# Shaping a minibinder for a Bacillus haynesii oxidoreductase

The target was an SDR family NAD(P)-dependent oxidoreductase from Bacillus haynesii.

Target sequence: MKKAMIIGASFGIGKALAKQLSAAGVEVGLAARRYELLAKLRDDLPGPSYIKKVDTADSERSSILLKELLDEMNWADAVFICSGVGYLEGEMDWSKEKETIDVNVTGFVSCSNVLMEHFIENGRGHLVGISSIAALRGSGGAVTYAASKAFVSNYLKGLRQKVKKLGCDEIAVTEI

Starting minibinder: MKQRFTVVIERDEDAKKSRPTFTLKRGPLTDEVLEEMAKVIVGFLEGEIPVEPGTSKTITVEVN

Modelled complex:
Amino acid sequence: MKKAMIIGASFGIGKALAKQLSAAGVEVGLAARRYELLAKLRDDLPGPSYIKKVDTADSERSSILLKELLDEMNWADAVFICSGVGYLEGEMDWSKEKETIDVNVTGFVSCSNVLMEHFIENGRGHLVGISSIAALRGSGGAVTYAASKAFVSNYLKGLRQKVKKLGCDEIAVTEI
Amino acid sequence: MKQRFTVVIERDEDAKKSRPTFTLKRGPLTDEVLEEMAKVIVGFLEGEIPVEPGTSKTITVEVN
């Protein structure tokens, strides 16, 4: 891979992937909610990078902003979808559960659509979904978080089958 | 003392499905652990960790 987008790049596994990819000579597009953390990460990277403030909980706005980031990058041949939230299990809290669904489910699908459309247009690409690694520090397993990870796993299996049915042999879908 | 994680990579016989599974045997997900996990992920995606179709490979990483 030569040019990758990392969604959820400001902390956790997404931040670690950005550092590793840049050290390997990959140009990186960095998307996350907190612009200040993205700017700090960009300054620490050895290679070229692009940053965009994106909140994947707002799927319509994030779709527009991700397309803008792709335009700034010109193209990408990989995407790492690492955006995810989880809260420690405790009392029921609708606002936390809603945020988890909006980011981990709706936002995941929206990001996947934007990048898959780009890969289909280019005839190649690699979509990587992070589902098995706890990317959130200090978070425990919660009902909604666990369910959202099961959703992502099943969604990626279906997406891989769809790519195969479309005959897009140069497009890969990987669950990590 | 030091943290350790294990990666199991399983590859289907048709070779189109590979999925690494990460298990942290002790301690929290520190920045140092996450950085070592990222190295394994990137190495796997670049084809630097070959696994024969229908088999699995286990990697244990110690993190300082």

Every structure and every change in binding described here came from computational prediction, not from laboratory measurement.

## The binder's helix and nearby loops

We began with L29Y, in a binder loop, and predicted binding was reduced. Leu29 had only grazed the target's Arg137, and the larger tyrosine found no lasting partner. So small a change in contacts did not really explain the result. The starting design remained our baseline, the design to beat.

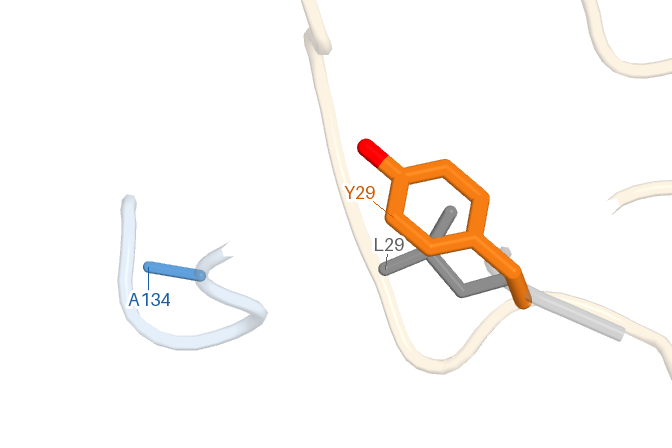
The L29Y substitution near target Ala134, with the old side chain in gray, the new one in orange and the target in blue. Here and below, any dashes link polar atoms that lie close in one sampled model; the text follows the consensus of the predictions, so the two can differ.

The mutant F22L/L34M/V42A was predicted to diminish binding sharply. On the binder's second strand, Phe22 had rested against the target's Ile133 and Ile176, which leucine only brushed. In the binder's helix, Ala42 likewise fell short of target Gln20 and Leu21, while Met34 still covered Gly12 and Ile13. Salt bridges from binder Arg19 to target Glu175 and from binder Glu35 to target Lys19 also disappeared. Shrinking two hydrophobic side chains probably loosened the fit.

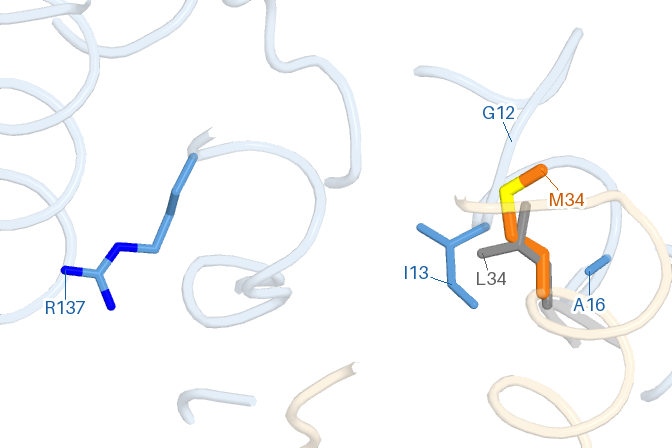
The L34M substitution beside target Gly12, Ile13, Ala16 and Arg137.

With A38I/I41V/L45V, all in the binder's helix, predicted binding was greatly reduced. Ile38 added the target's Gln20 to its neighbours Ala16 and Leu17, but Val41 lost target Ile13 and Leu17, keeping only Ile176, and Val45 traded target Val128 for His126. The same salt bridges broke. Every side chain was still hydrophobic, which suggested that shape mattered too, and these beta-branched replacements generally suit a helix less well.

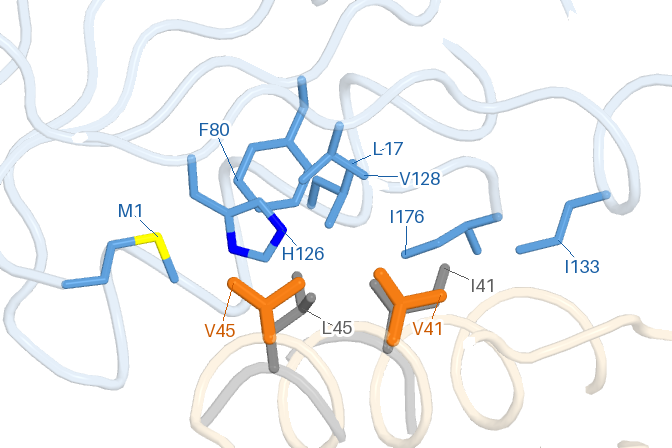
The L45V and I41V substitutions among target Met1, Leu17, Phe80, His126, Val128 and Ile176.

K16Q, in a binder loop, left predicted binding essentially unchanged. Lys16 had made no lasting contact, and glutamine merely skimmed the target's Arg160 and Lys164. Binder Lys17 and Leu29 settled against target Arg160 and Arg137, respectively, without evident benefit, so the baseline stayed put.

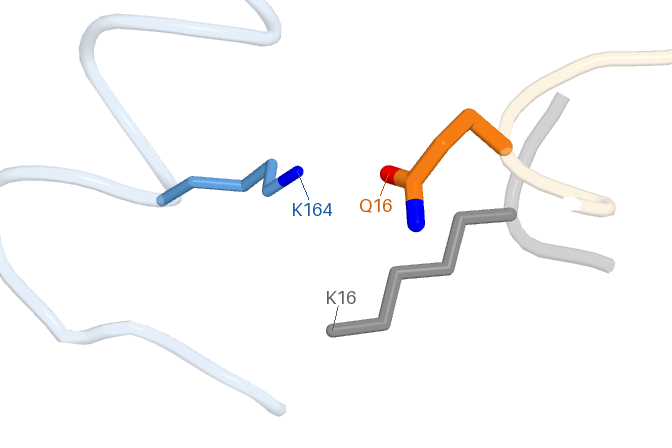
The K16Q substitution near target Lys164.

Next came L29Q/I41E/V42T, which was predicted to be very harmful. This mutant could not be placed reliably on the target, so we had only the old contacts to reason from. Binder Ile41 had sat among the target's Ile13, Leu17 and Ile176, and burying a carboxylate there would be costly. That was a plausible cause, although the other two substitutions also added polarity.

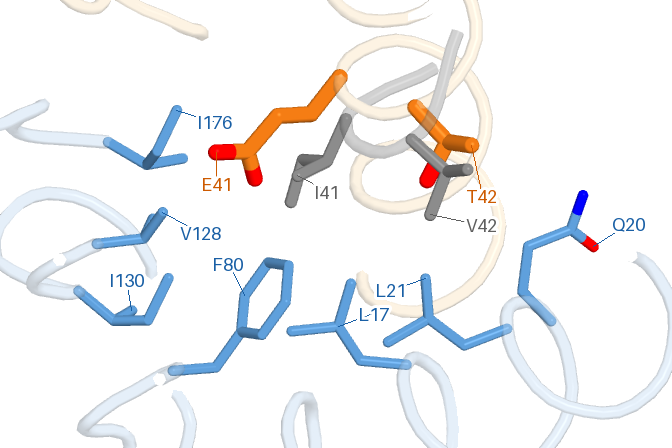
The I41E and V42T substitutions laid onto the earlier design's pose, with target Leu17, Gln20, Leu21, Phe80 and Ile176.

K17D/S18T/L34Y was predicted to be harmless, though no better than the baseline. On the binder's strand, Asp17 formed a salt bridge with target Arg160 where lysine had been idle, while Thr18 lost serine's faint contact with target Thr174. In the helix, Tyr34 kept the target's Gly12 and Ile13 and reached Ile133, but binder Leu45 left target Met1. Gains and losses may have cancelled, and none of the substitutions was kept.

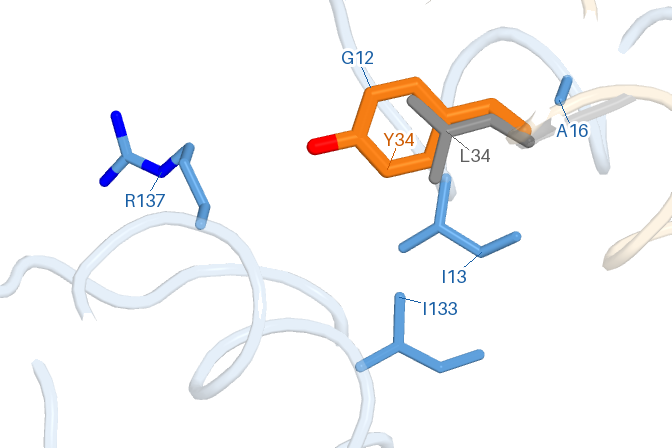
The L34Y substitution with target Gly12, Ile13, Ala16, Ile133 and Arg137.

After F44Y, predicted binding was again about the same. Either ring at this position in the binder's helix made only glancing contact with the target's Thr174, so the added hydroxyl apparently had little to do.

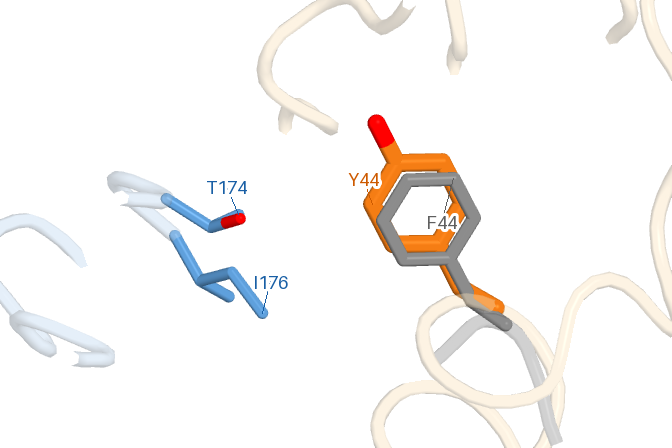
The F44Y substitution beside target Thr174 and Ile176.

The loop substitution T30Y was predicted to diminish binding. Neither threonine nor tyrosine engaged the target consistently, and elsewhere the binder's Arg19 stopped lying against target Glu175. The local contacts offered no clear reason for the decline.

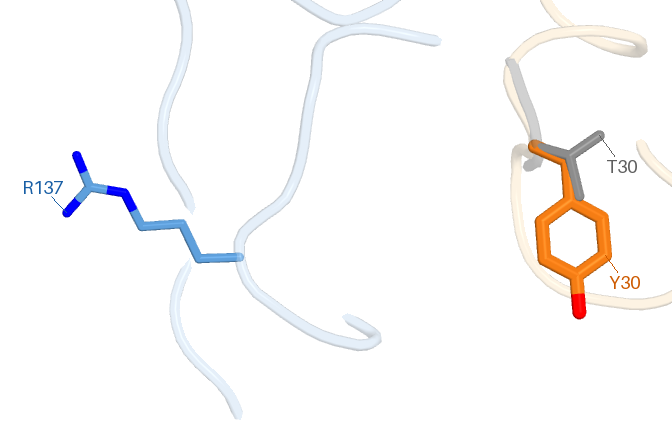
The T30Y substitution near target Arg137.

For L29V/L34K/V42W, predicted binding was severely reduced. Val29 lost leucine's slight contact with target Arg137, and Lys34 kept target Gly12 but lost the hydrophobic Ile13. Trp42 spread beyond the target's Gln20 and Leu21 to Met1, Ala24 and Val26. However, the whole binder shifted, separating its Arg19 from target Glu175 and its Phe22 from target Ile133. The bulky ring, the new charge or both may have unseated it, so more contact at one spot was no guarantee of a better interface.

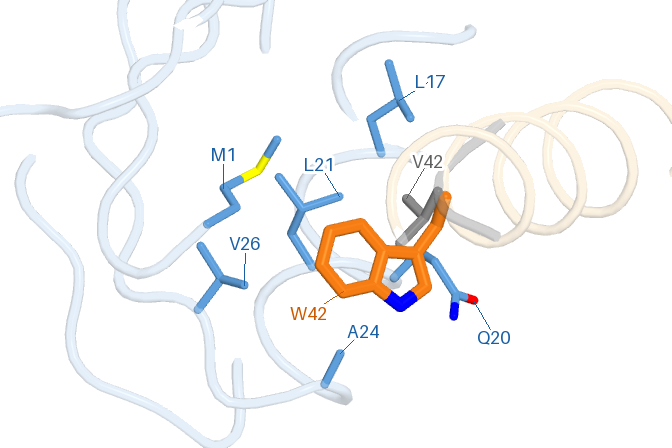
The V42W substitution among target Met1, Leu17, Gln20, Leu21, Ala24 and Val26.

## Around the target's Arg160 and Ile13

K16Q/K17F/M37Y, still built on the starting design, was predicted to boost binding and became the new baseline. Two previously unengaged lysine positions now joined the interface. Gln16 hydrogen-bonded to the target's backbone at Cys168, Asp169 and Ile171, and its own backbone paired with target Val173. Phe17 lay against the target's Lys157, Arg160 and Val173, whose aliphatic portions can cushion an aromatic ring. In the helix, Tyr37 contacted target Ile13 where methionine had met Ile133.

The neighbours responded too. Binder Ser18 made backbone hydrogen bonds with target Val173 and Glu175, and binder Asp14 formed a salt bridge with target Arg160, although binder Ile41 lost target Ile13. The new strand-to-strand pairing was a likely source of the gain. Since K16Q alone had been neutral, the benefit seemed to require at least one of its companions.

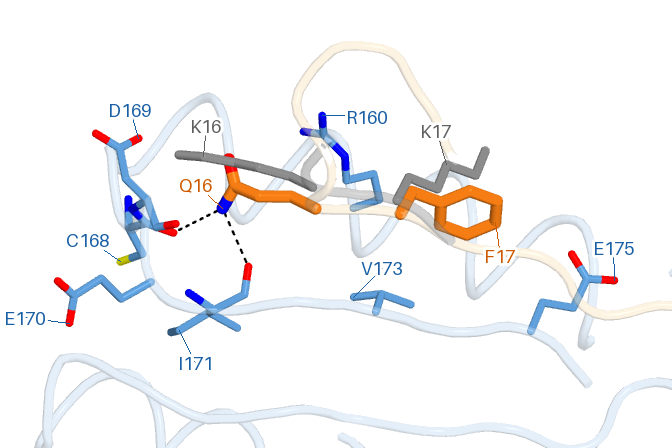
The K16Q and K17F substitutions, with the old binder laid onto the new pose, beside target Arg160, Cys168, Asp169, Ile171 and Val173.

On this baseline, F17I reduced predicted binding. Isoleucine still met the target's Lys157 and Arg160 but no longer reached Val173. Next door, binder Gln16 lost its hydrogen bonds to target Asp169 and Val173. Because this was a single substitution, it pointed directly to the ring, which probably both filled the site and steadied the adjacent backbone.

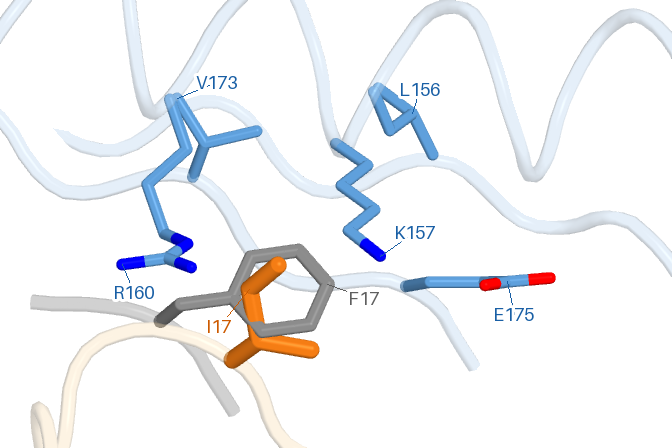
The F17I substitution with target Leu156, Lys157, Arg160, Val173 and Glu175.

The mutant D12Q/G27M/Y37F was predicted to be strongly harmful. Neutral Gln12 gave up the salt bridge between binder Asp12 and target Arg160. Met27, like the loop glycine it replaced, had no regular partner. Phe37 kept target Ile13 and added Ile176, while binder Val42 slipped off target Gln20. Losing the charge pair or glycine's backbone freedom could have been responsible, but this mutant did not separate them.

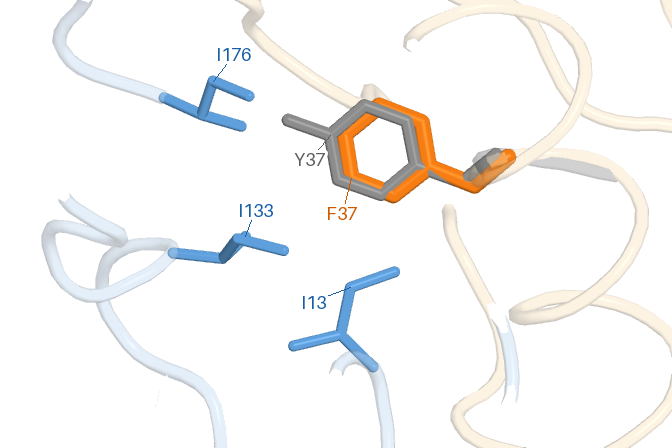
The Y37F substitution beside target Ile13, Ile133 and Ile176.

Predicted binding held steady with L34I. Both isomers covered the target's Gly12 and Ile13 from the binder's helix, apparently about equally well. Elsewhere, binder Phe17 reached target Leu156 and binder Glu46 hydrogen-bonded to target Met1, while binder Ala38 lost target Gln20. Leucine stayed in the baseline.

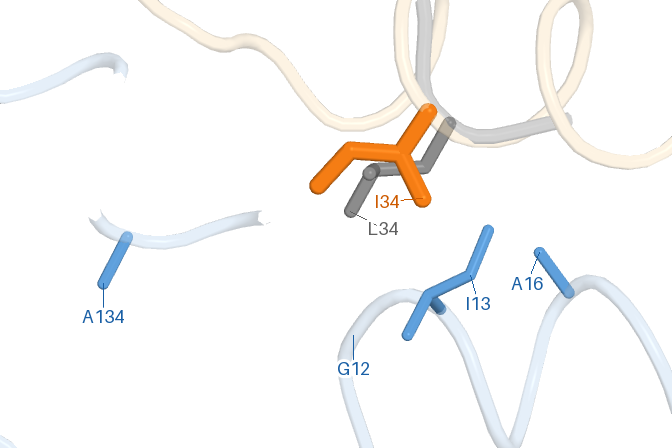
The L34I substitution with target Gly12, Ile13, Ala16 and Ala134.

D14W, in a binder loop, was predicted to be harmful. Asp14 had formed salt bridges with Arg160 and Lys164 on a target helix. Tryptophan leaned on the same residues but could not complement their charge. From this position, the basic patch seemed to favor an acid over a large ring.

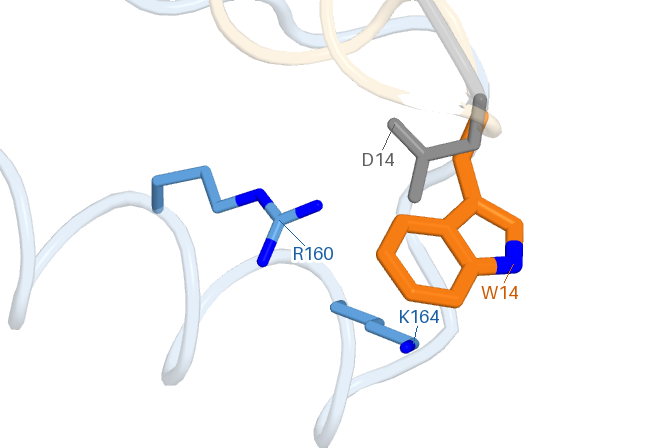
The D14W substitution beside target Arg160 and Lys164.

## The paired strands and the helix alongside

With P20I, on the binder's second strand, predicted binding was improved, and this mutant became the baseline. Pro20 had rested on the target's Thr174. Isoleucine kept that contact, added Ile176 and made a backbone hydrogen bond with target Glu175. Proline lacks an amide hydrogen, so replacing it plausibly let the strand pairing extend. Binder Phe17, Phe22 and Ile41 also picked up target Leu156, Ile176 and Ile13, respectively. The gain came even though binder Glu35 lost its salt bridge to target Lys19 and binder Tyr37 left target Ile13.

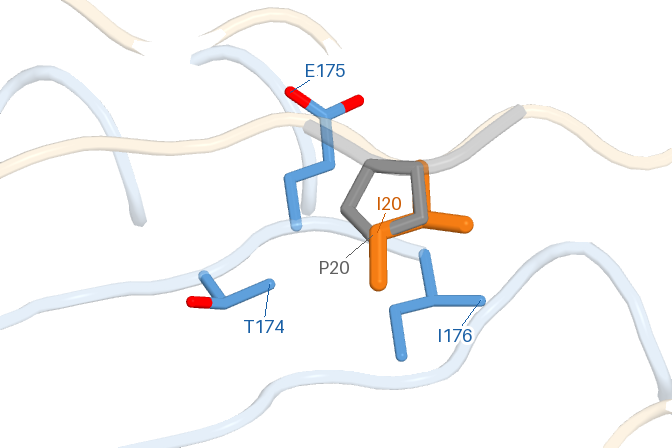
The P20I substitution alongside target Thr174, Glu175 and Ile176.

Q16R/F17W/I20L made no appreciable difference to predicted binding and was not carried forward. Arg16 hydrogen-bonded to the target's backbone at Asp169 in place of Cys168 and Ile171. Trp17 held target Lys157, Arg160 and Val173 but lost Leu156 and Glu175, and Leu20 kept target Ile176 but not Thr174. The backbone bonds to target Val173 and Glu175 survived, as did an aromatic ring at binder position 17, which may explain the tolerance.

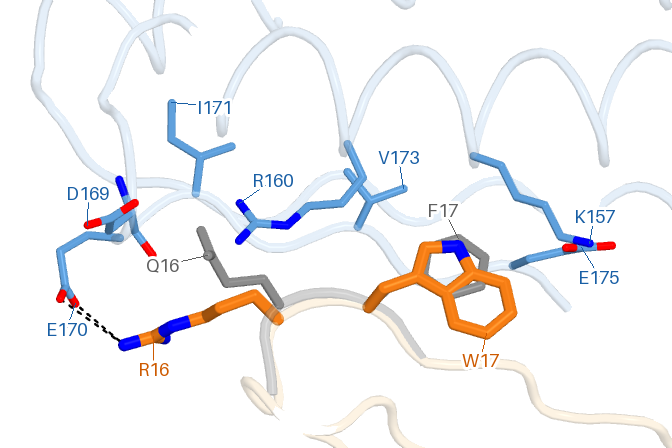
The Q16R and F17W substitutions among target Lys157, Arg160, Asp169, Ile171, Val173 and Glu175.

Then L29A/L34G/E46D was predicted to diminish binding. Each side chain became shorter. Ala29 lost a light touch on target Ile133, Gly34 only skimmed target Ile13 and Ala16 where leucine had covered Gly12 and Ile13, and Asp46 lost glutamate's hydrogen bond to the backbone of target Met1. Glycine also tends to destabilize helices, making it a reasonable suspect, though the blame could not be assigned to one substitution.

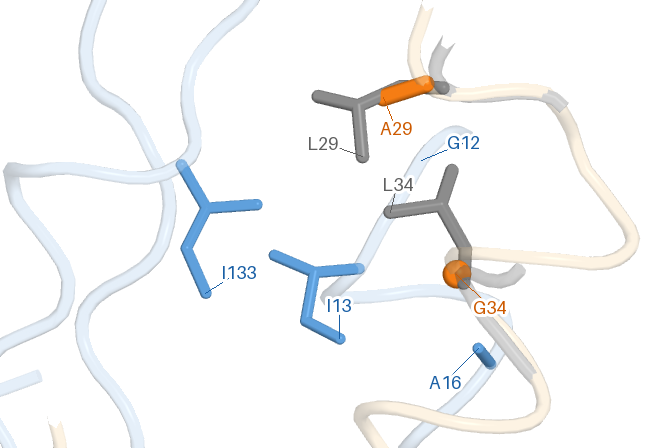
The L34G and L29A substitutions near target Gly12, Ile13, Ala16 and Ile133.

E35D/Y37F/E46L, all in the binder's helix, left predicted binding effectively unchanged. Asp35 turned a marginal contact with target Lys19 into a salt bridge. Phe37 added the target's Ile13 and Ile176 to Ile133, and Leu46 gave up the hydrogen bond but nestled against target Met1 and Val26. Perhaps offsetting these gains, binder Arg19 and Phe22 lost their packing against target Glu175 and Ile176. The result also hinted that Y37F had not been the main problem in D12Q/G27M/Y37F. The baseline stood.

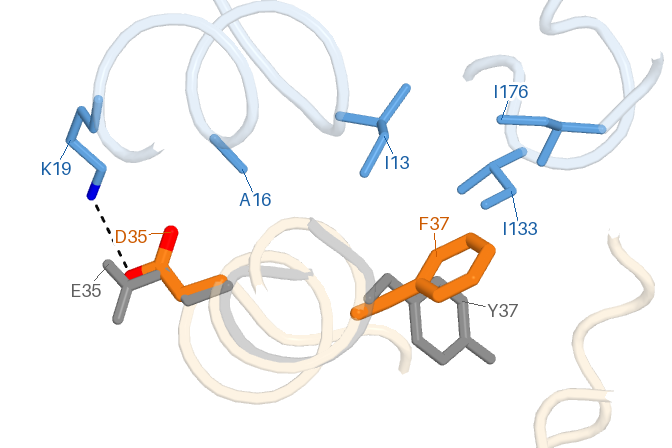
The Y37F and E35D substitutions with target Ile13, Ala16, Lys19, Ile133 and Ile176.

## The interface as a whole

The best design overall carried K16Q/K17F/P20I/M37Y. Its predicted binding was greatly improved over the start, and its interface was modelled with confidence.

Final minibinder: MKQRFTVVIERDEDAQFSRITFTLKRGPLTDEVLEEYAKVIVGFLEGEIPVEPGTSKTITVEVN

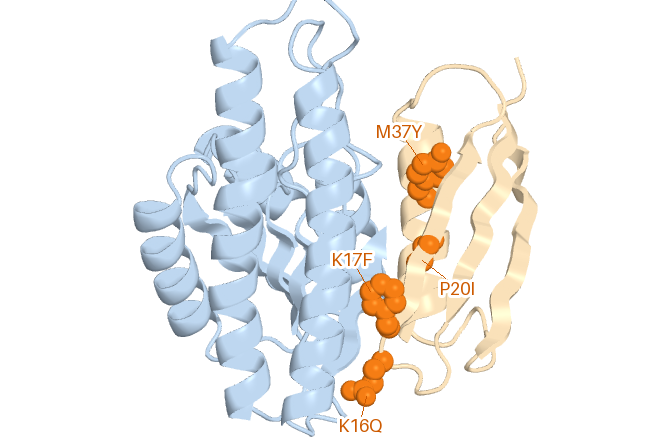
The whole final complex, with the target in pale blue, the binder in pale orange and the side chains changed by K16Q/K17F/P20I/M37Y as orange spheres.

So what did this target want from a binder? First, the predictions favored a strand whose backbone paired with the target's Val173 and Glu175, through binder positions 16, 18 and 20. That went with an aromatic residue at 17 and an aliphatic residue in place of proline at 20. Glutamine, phenylalanine and isoleucine at 16, 17 and 20 did about as well as arginine, tryptophan and leucine. Nearby, the target's Arg160 favored acidic partners at binder position 14 and probably at 12.

Second, they favored a closely fitted hydrophobic face. Binder Phe22 and Tyr37 met target Ile133, while binder Leu34, Ala38, Ile41 and Val42 followed the target's helix from Ile13 to Leu21, and binder Leu45 reached target Met1 and Phe80. Binder position 34 accepted other sizeable, largely nonpolar side chains. Mutants that resized or added polarity at binder positions 22, 38, 41, 42 or 45 fared very poorly, though always with several substitutions at once. The predictions therefore argued against disturbing that face, against tyrosine at binder loop positions 29 and 30, and against giving up the charge at 14 or the ring at 17.